The target was a WbuC cupin domain-containing protein, a cupin-fold metalloprotein from Lentisphaerota.

Target sequence: MKIIDHEKLEELGALAVQAPRKRTHCNLHESLDAPIQRLCVTGEKETVFPPHRHRDKWELSVILKGRASVYIYHEDGSVKESFEMIPGGEALSAIEIPEGIWHNYVFRESGTTLLEVKKGPFTPIAPEDTAPFAGVKPA

Starting nanobody binder, numbered sequentially along the chain: QVQLQESGGGLVQAGGSLRLSCAASGNTSSIYEVGWYRQAPGKEREFVAGILSNFLEYADSVKGRFTISRDNAKNTVYLQMNSLKPEDTAVYYCAAVDYQTNLHYWGQGTQVTVSS

Co-folded model of the target and the binder:
Amino acid sequence: MKIIDHEKLEELGALAVQAPRKRTHCNLHESLDAPIQRLCVTGEKETVFPPHRHRDKWELSVILKGRASVYIYHEDGSVKESFEMIPGGEALSAIEIPEGIWHNYVFRESGTTLLEVKKGPFTPIAPEDTAPFAGVKPA
Amino acid sequence: QVQLQESGGGLVQAGGSLRLSCAASGNTSSIYEVGWYRQAPGKEREFVAGILSNFLEYADSVKGRFTISRDNAKNTVYLQMNSLKPEDTAVYYCAAVDYQTNLHYWGQGTQVTVSS
């Protein structure tokens, strides 16, 4: 049994501040080979999540703590849509991103945590599926 | 378990170049994030350049002068440092993240000294 409670979220926040890239993970899946990947990602406002796509994977994100923005992009790098994510509020609590959709996250508060659920197994993103679009990097 | 070993540091004149290497050994099958960090005396360790899967990122202070690259066959990450300035003087550390365990690994560091 793996539990994500308030104490665990505080621990992840402290680890993210100390981490080299201002980001930490907590795997709920047993291995990278799992057919369903399940993990928490905790980070800071300066944490970088490059725009990317998963050609054959859906991705469900649920915000557990803090505040985040989600950006959806056209193929040319322009922003198609954006959403605010806030736990338990009028903003989105969760979003499922279909296969092939260009997206990234911007954390708006220190210690923001997303629970990510996505089709497994883990595969590194190919170079052509990562696109650091100019003008879409967060402030 | 992963071990990281930096090499290629030394003394160089301002405007010169150095190439740092970070050789990884042990079980690297789940390492999907690597990078270079530096720490000048009396300062905090700061990010220099990194590879997240295939995304390259650079600190603003080094953009256009430094290039990070990776040779997967040799399990080695490189930092090509051109147009070096005295403010680039620091101990340079290699770091890696294991995505299976979420453990972070650091090398012992290599000294780079840029004289004016």

All structures and effects on binding were estimated computationally and have not been tested by experiment.

## Variant 1: Glu33→Leu and Asn54→Phe

In the starting binder, the initial parent sequence, CDR1 Glu33 formed a salt bridge with target Arg23, while CDR2 Asn54 hydrogen-bonded to the target's Ile125 backbone and lay against Pro127. The predicted outcome of the two substitutions was a large loss of binding. No reliable complex was modeled. Removing either polar interaction could have been responsible.

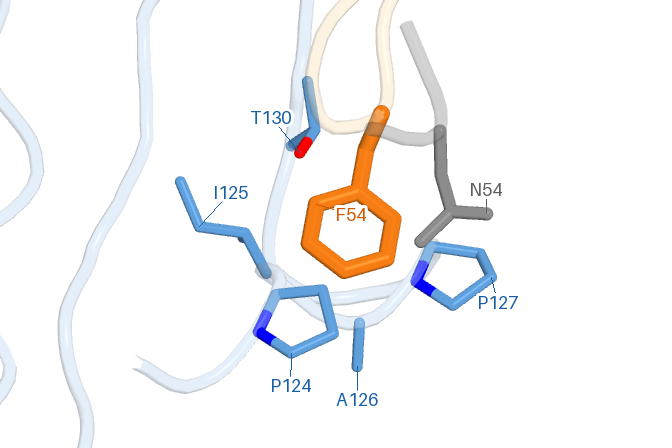
Asn54→Phe overlaid on the parent's pose near target Ile125 and Pro127, with the old side chain gray, the new one orange and target residues blue. Each close-up shows one of several predicted models, with close polar atoms joined by dashes; some don't hold up in repeat predictions, and the text doesn't count them.

## Variant 2: Glu33→Asp and His104→Asp

Binder Glu33 paired with target Arg23, and CDR3 His104 contacted target Ala19 and Pro20. This variant was predicted to bind more strongly than the parent sequence and replaced it. Asp33 formed salt bridges with both target Arg21 and Arg23, while Asp104 retained contact with Pro20. Binder Glu57 lost its bridge to Arg21. The added negative charge plausibly suited this arginine-bearing surface, although neither substitution was tested alone.

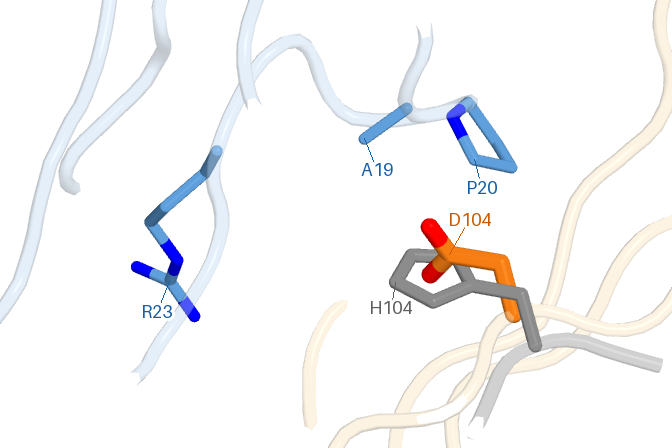
His104→Asp near target Ala19, Pro20 and Arg23.

## Variant 3: Phe55→Glu

CDR2 Phe55 rested against target Pro50, Thr130, Ala131 and Ala134. With glutamate there, predicted binding became much worse. Glu55 reached only Pro50 and Ala134, and neighboring binder residues Leu52 and Asn54 also lost packing. This largely nonpolar patch probably favored an aromatic ring over a carboxylate with no charged partner.

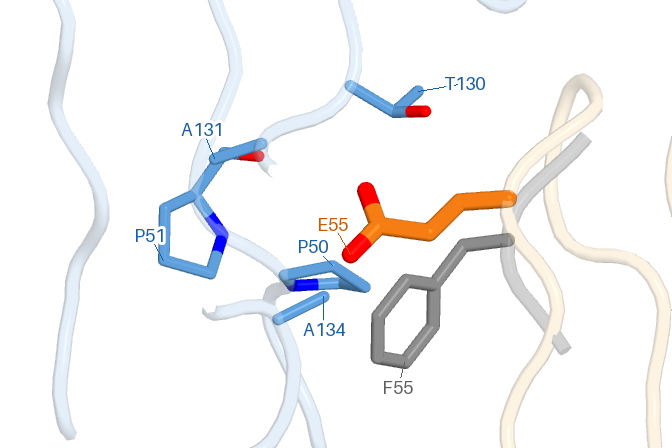
Phe55→Glu near target Pro50, Thr130, Ala131 and Ala134.

## Variant 4: Leu52→Glu

CDR2 Leu52 touched target Arg21, Val48 and Pro50. Leu52→Glu yielded a binder expected to grip the target more firmly, and it became the parent sequence. Glu52 formed a salt bridge with target Arg23, and binder Phe55 gained contact with target His52. With an arginine within reach, charge pairing apparently outweighed the lost hydrophobic contacts.

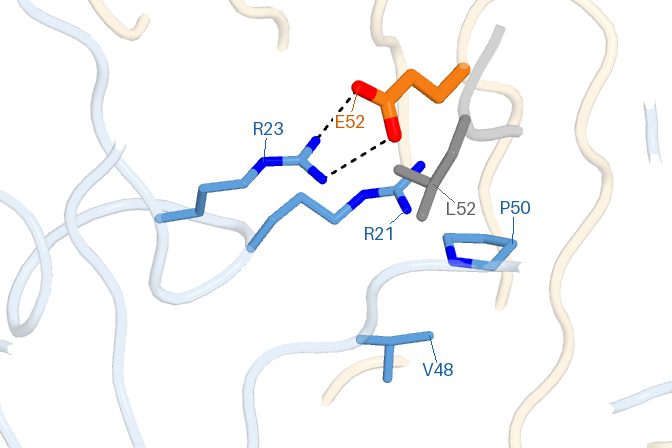
Leu52→Glu near target Arg21, Arg23, Val48 and Pro50.

## Variant 5: Glu52→Asp

The contact made by binder Glu52 was its salt bridge to target Arg23. Introduced into the parent sequence, aspartate produced a large loss in predicted binding, and no dependable binding mode was found. Being one methylene shorter, it may have fallen short of Arg23, leaving an unpaired charge without the packing that leucine had offered.

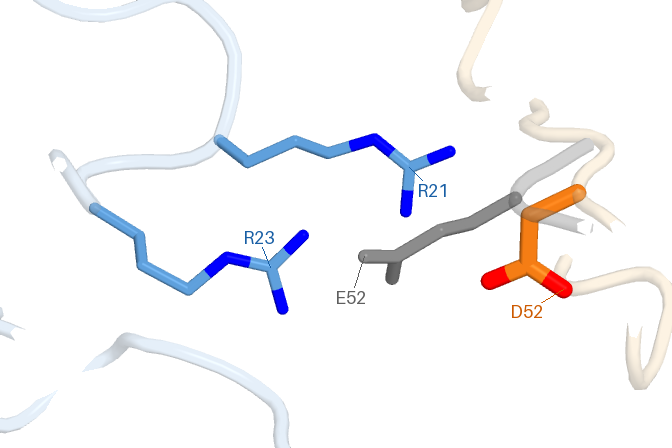
Glu52→Asp overlaid on the parent's pose near target Arg21 and Arg23.

## Variant 6: Asn102→Gln

CDR3 Asn102 lay against target His25 and hydrogen-bonded to target Asn27. The computed outcome of lengthening it was a loss of binding. Gln102 kept both interactions and added packing against Asn27, so the contacts did not explain the decline.

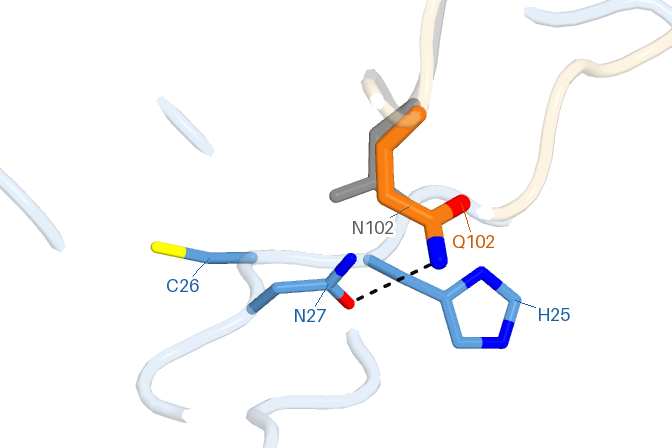
Asn102→Gln beside target His25, Cys26 and Asn27.

## Variant 7: Asp104→Ile

Binder Asp104 in CDR3 touched target Pro20. The isoleucine variant was predicted to bind more weakly than the parent sequence. Ile104 still met Pro20, but binder Tyr37 lost its hydrogen bond to that residue's backbone, and Ala95 lost contact with it. The bridge from binder Asp33 to target Arg23 also disappeared. The branched, nonpolar side chain may have shifted how this target loop was seated.

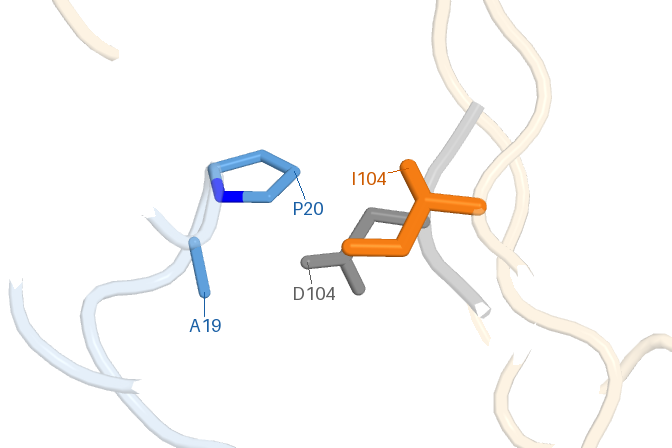
Asp104→Ile beside target Ala19 and Pro20.

## Variant 8: Tyr32→Leu and Glu52→Asp

CDR1 Tyr32 leaned on target Phe122 and Pro124, and CDR2 Glu52 paired with target Arg23. With both replaced, predicted binding became much worse, and the complex could not be modeled reliably. Glu52→Asp had done the same alone, so the effect of Tyr32→Leu remained unknown.

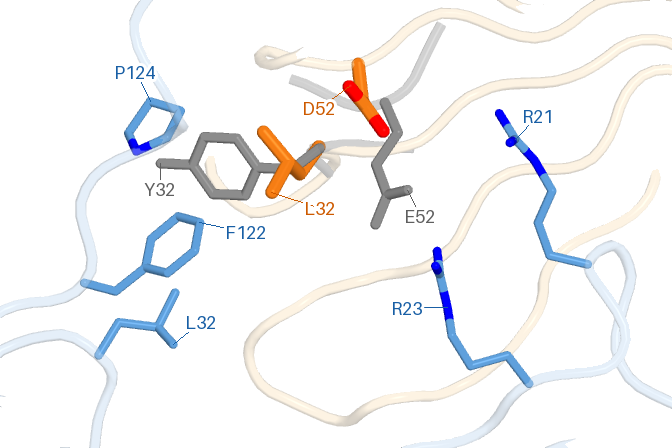
Tyr32→Leu and Glu52→Asp overlaid on the parent's pose near target Arg21, Arg23, Leu32, Phe122 and Pro124.

## Variant 9: Val97→Phe

CDR3 Val97 only grazed target Pro20. Val97→Phe yielded a binder predicted to hold the target more firmly, and it was carried forward as the parent sequence. Phe97 packed against target Arg21 and His25. Binder Tyr99 also gained contact with His25, and Asn102 added a hydrogen bond to the target's Asn27 backbone, although binder Asp33 lost its bridge to Arg23. The ring probably filled space that valine had left open, and aromatic faces generally pack well against arginine and histidine.

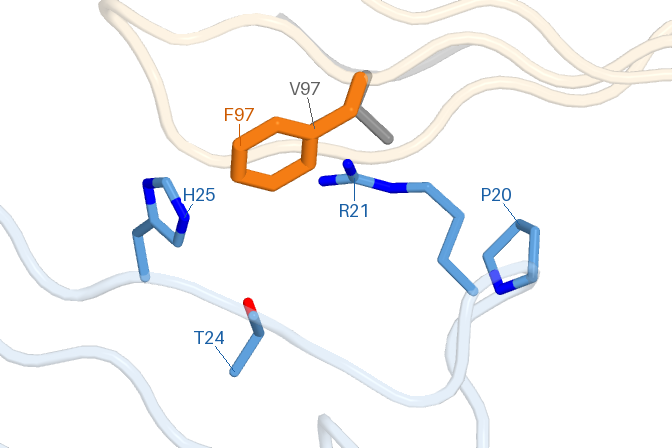
Val97→Phe near target Pro20, Arg21, Thr24 and His25.

## Variant 10: Gln100→Thr

CDR3 Gln100 hydrogen-bonded through its backbone to target Asn27, touched target Ser31 and Leu32, and bonded to the Leu32 backbone. Introduced into the parent sequence, threonine produced no net change in predicted binding and was not retained. Only the backbone bond to Asn27 survived, suggesting that the glutamine side chain contributed little.

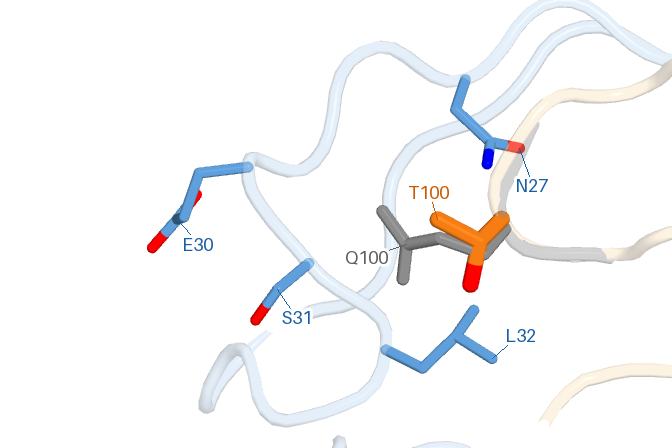
Gln100→Thr near target Asn27, Glu30, Ser31 and Leu32.

## Variant 11: Ser53→Pro

CDR2 Ser53 made only marginal contact with target Pro124 and Ile125. The predicted outcome of Ser53→Pro was a loss of binding. Pro53 settled against Pro124, and binder Tyr99 gained a hydrogen bond to target Arg21, but the adjacent binder Glu52 lost its salt bridge to Arg23. Proline's constrained backbone may have drawn that glutamate out of position.

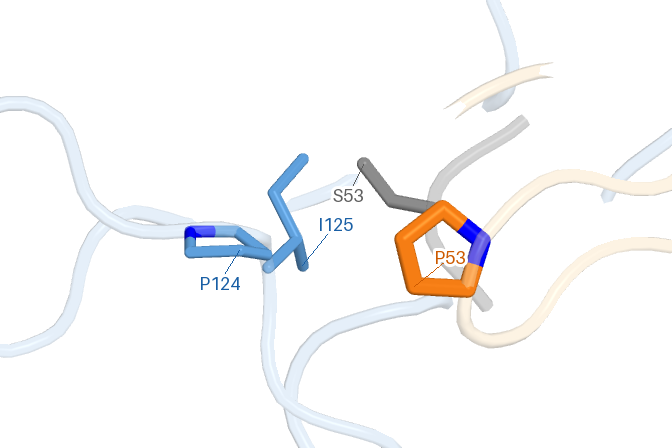
Ser53→Pro beside target Pro124 and Ile125.

## Variant 12: Gln100→Asn

Binder Gln100, which contacted target Asn27, Ser31 and Leu32, was shortened to asparagine. This variant was expected to bind about as strongly as the parent sequence, which was kept. Asn100 preserved the backbone bond to Asn27 and packing on Leu32, but lost the other contacts. As with threonine, the main-chain interaction appeared to matter more than the side chain.

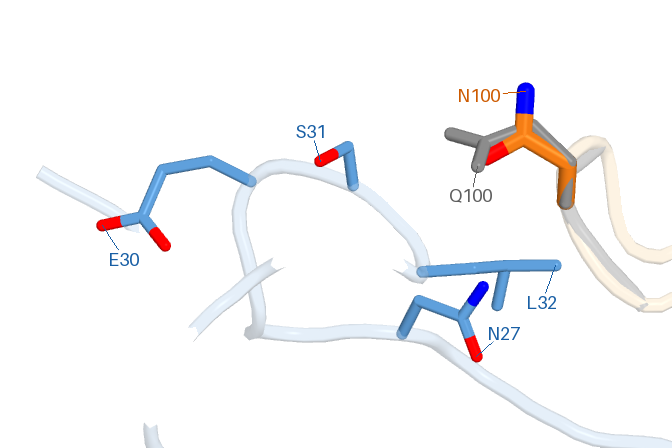
Gln100→Asn near target Asn27, Glu30, Ser31 and Leu32.

## Variant 13: Asn54→Ser and Phe97→Leu

Binder Asn54 bonded to the target's Ile125 backbone and touched Pro127, while binder Phe97 lay against target Arg21 and His25. With both substitutions, computed binding became much worse. Ser54 reproduced the asparagine's contacts, whereas Leu97 lost Arg21 and scarcely reached His25. Binder Asp33 regained its bridge to Arg23. The missing aromatic packing was the likelier cause, although the substitutions were not separated here.

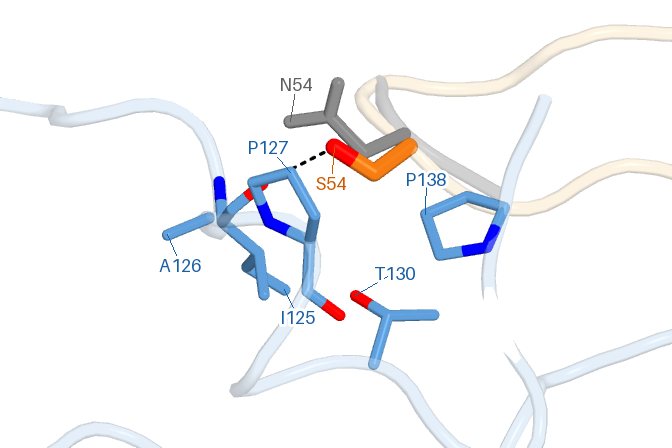
Asn54→Ser near target Ile125, Pro127 and Thr130.

## Variant 14: Asp104→Gly

Binder Asp104 rested on target Pro20. Asp104→Gly yielded a binder predicted to grip the target less firmly. Gly104 made no persistent contact. Since isoleucine had also fared worse despite touching Pro20, aspartate's charge or polarity may have mattered, though it formed no salt bridge in the models.

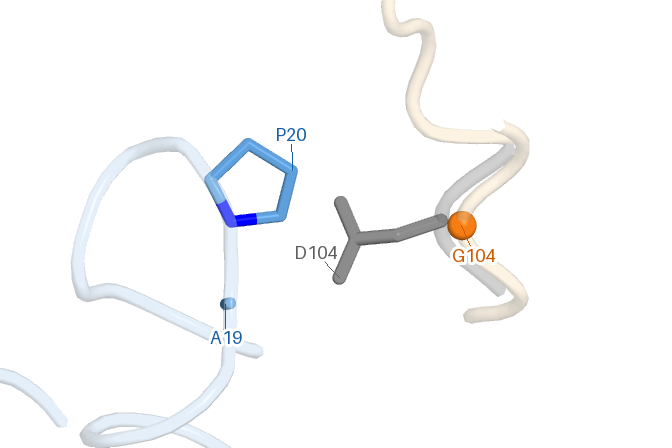
Asp104→Gly beside target Ala19 and Pro20.

## Variant 15: Asn54→Ser and Leu103→Lys

Binder Asn54 engaged the target's Ile125 backbone and Pro127, while CDR3 Leu103 had no lasting target contact. Introduced into the parent sequence, the pair produced essentially no change in predicted binding and was not adopted. Ser54 again kept the asparagine's contacts, and Lys103 stayed clear of the target. Unless the two effects canceled, serine was tolerated, which further implicated Phe97→Leu in variant 13.

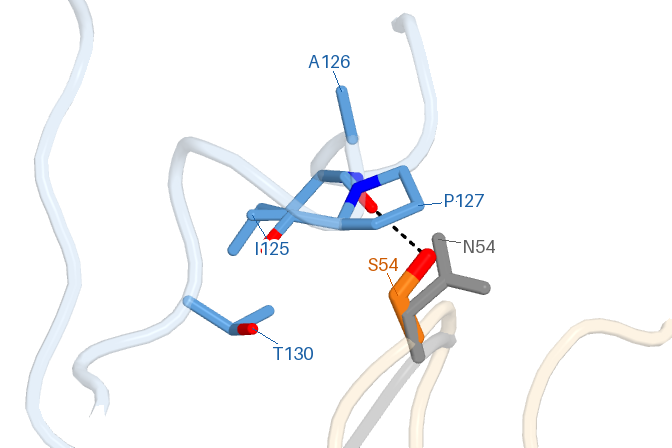
Asn54→Ser near target Ile125, Ala126, Pro127 and Thr130.

## Final design and target preferences

The best design was variant 9, carrying Glu33→Asp, Leu52→Glu, Val97→Phe and His104→Asp. It was predicted to bind far better than the starting nanobody, with a confidently modeled interface.

Final sequence: QVQLQESGGGLVQAGGSLRLSCAASGNTSSIYDVGWYRQAPGKEREFVAGIESNFLEYADSVKGRFTISRDNAKNTVYLQMNSLKPEDTAVYYCAAFDYQTNLDYWGQGTQVTVSS

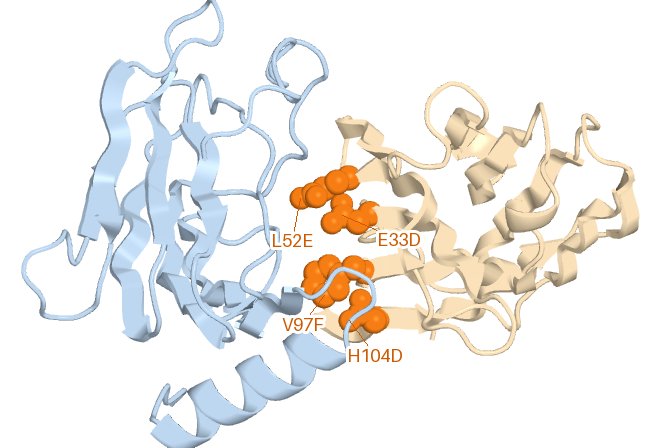
The final complex, with the target pale blue, the binder pale orange and side chains differing from the start as orange spheres.

The predictions favored acidic binder residues facing the target's arginines: aspartate at position 33 against Arg21, and the longer glutamate at 52 to reach Arg23. They also favored phenylalanine at 97 against target Arg21 and His25, and at 55 on the patch around target Pro50. Aspartate was preferred at binder position 104 beside target Pro20, as was asparagine at 102 against target Asn27.

Binder position 54 appeared to suit a small polar residue bonding to the target's Ile125 backbone, whereas 100 accepted glutamine, threonine or asparagine with its backbone bond intact. Binder Tyr32, Tyr37, Tyr99 and Trp106 supplied further aromatic packing, but none was tested alone.

The models disfavored aspartate at binder position 52, proline at 53, glutamate at 55, glutamine at 102, isoleucine or glycine at 104, and probably leucine at 97. They also argued against replacing the polar residues at 33 and 54 together with hydrophobic ones.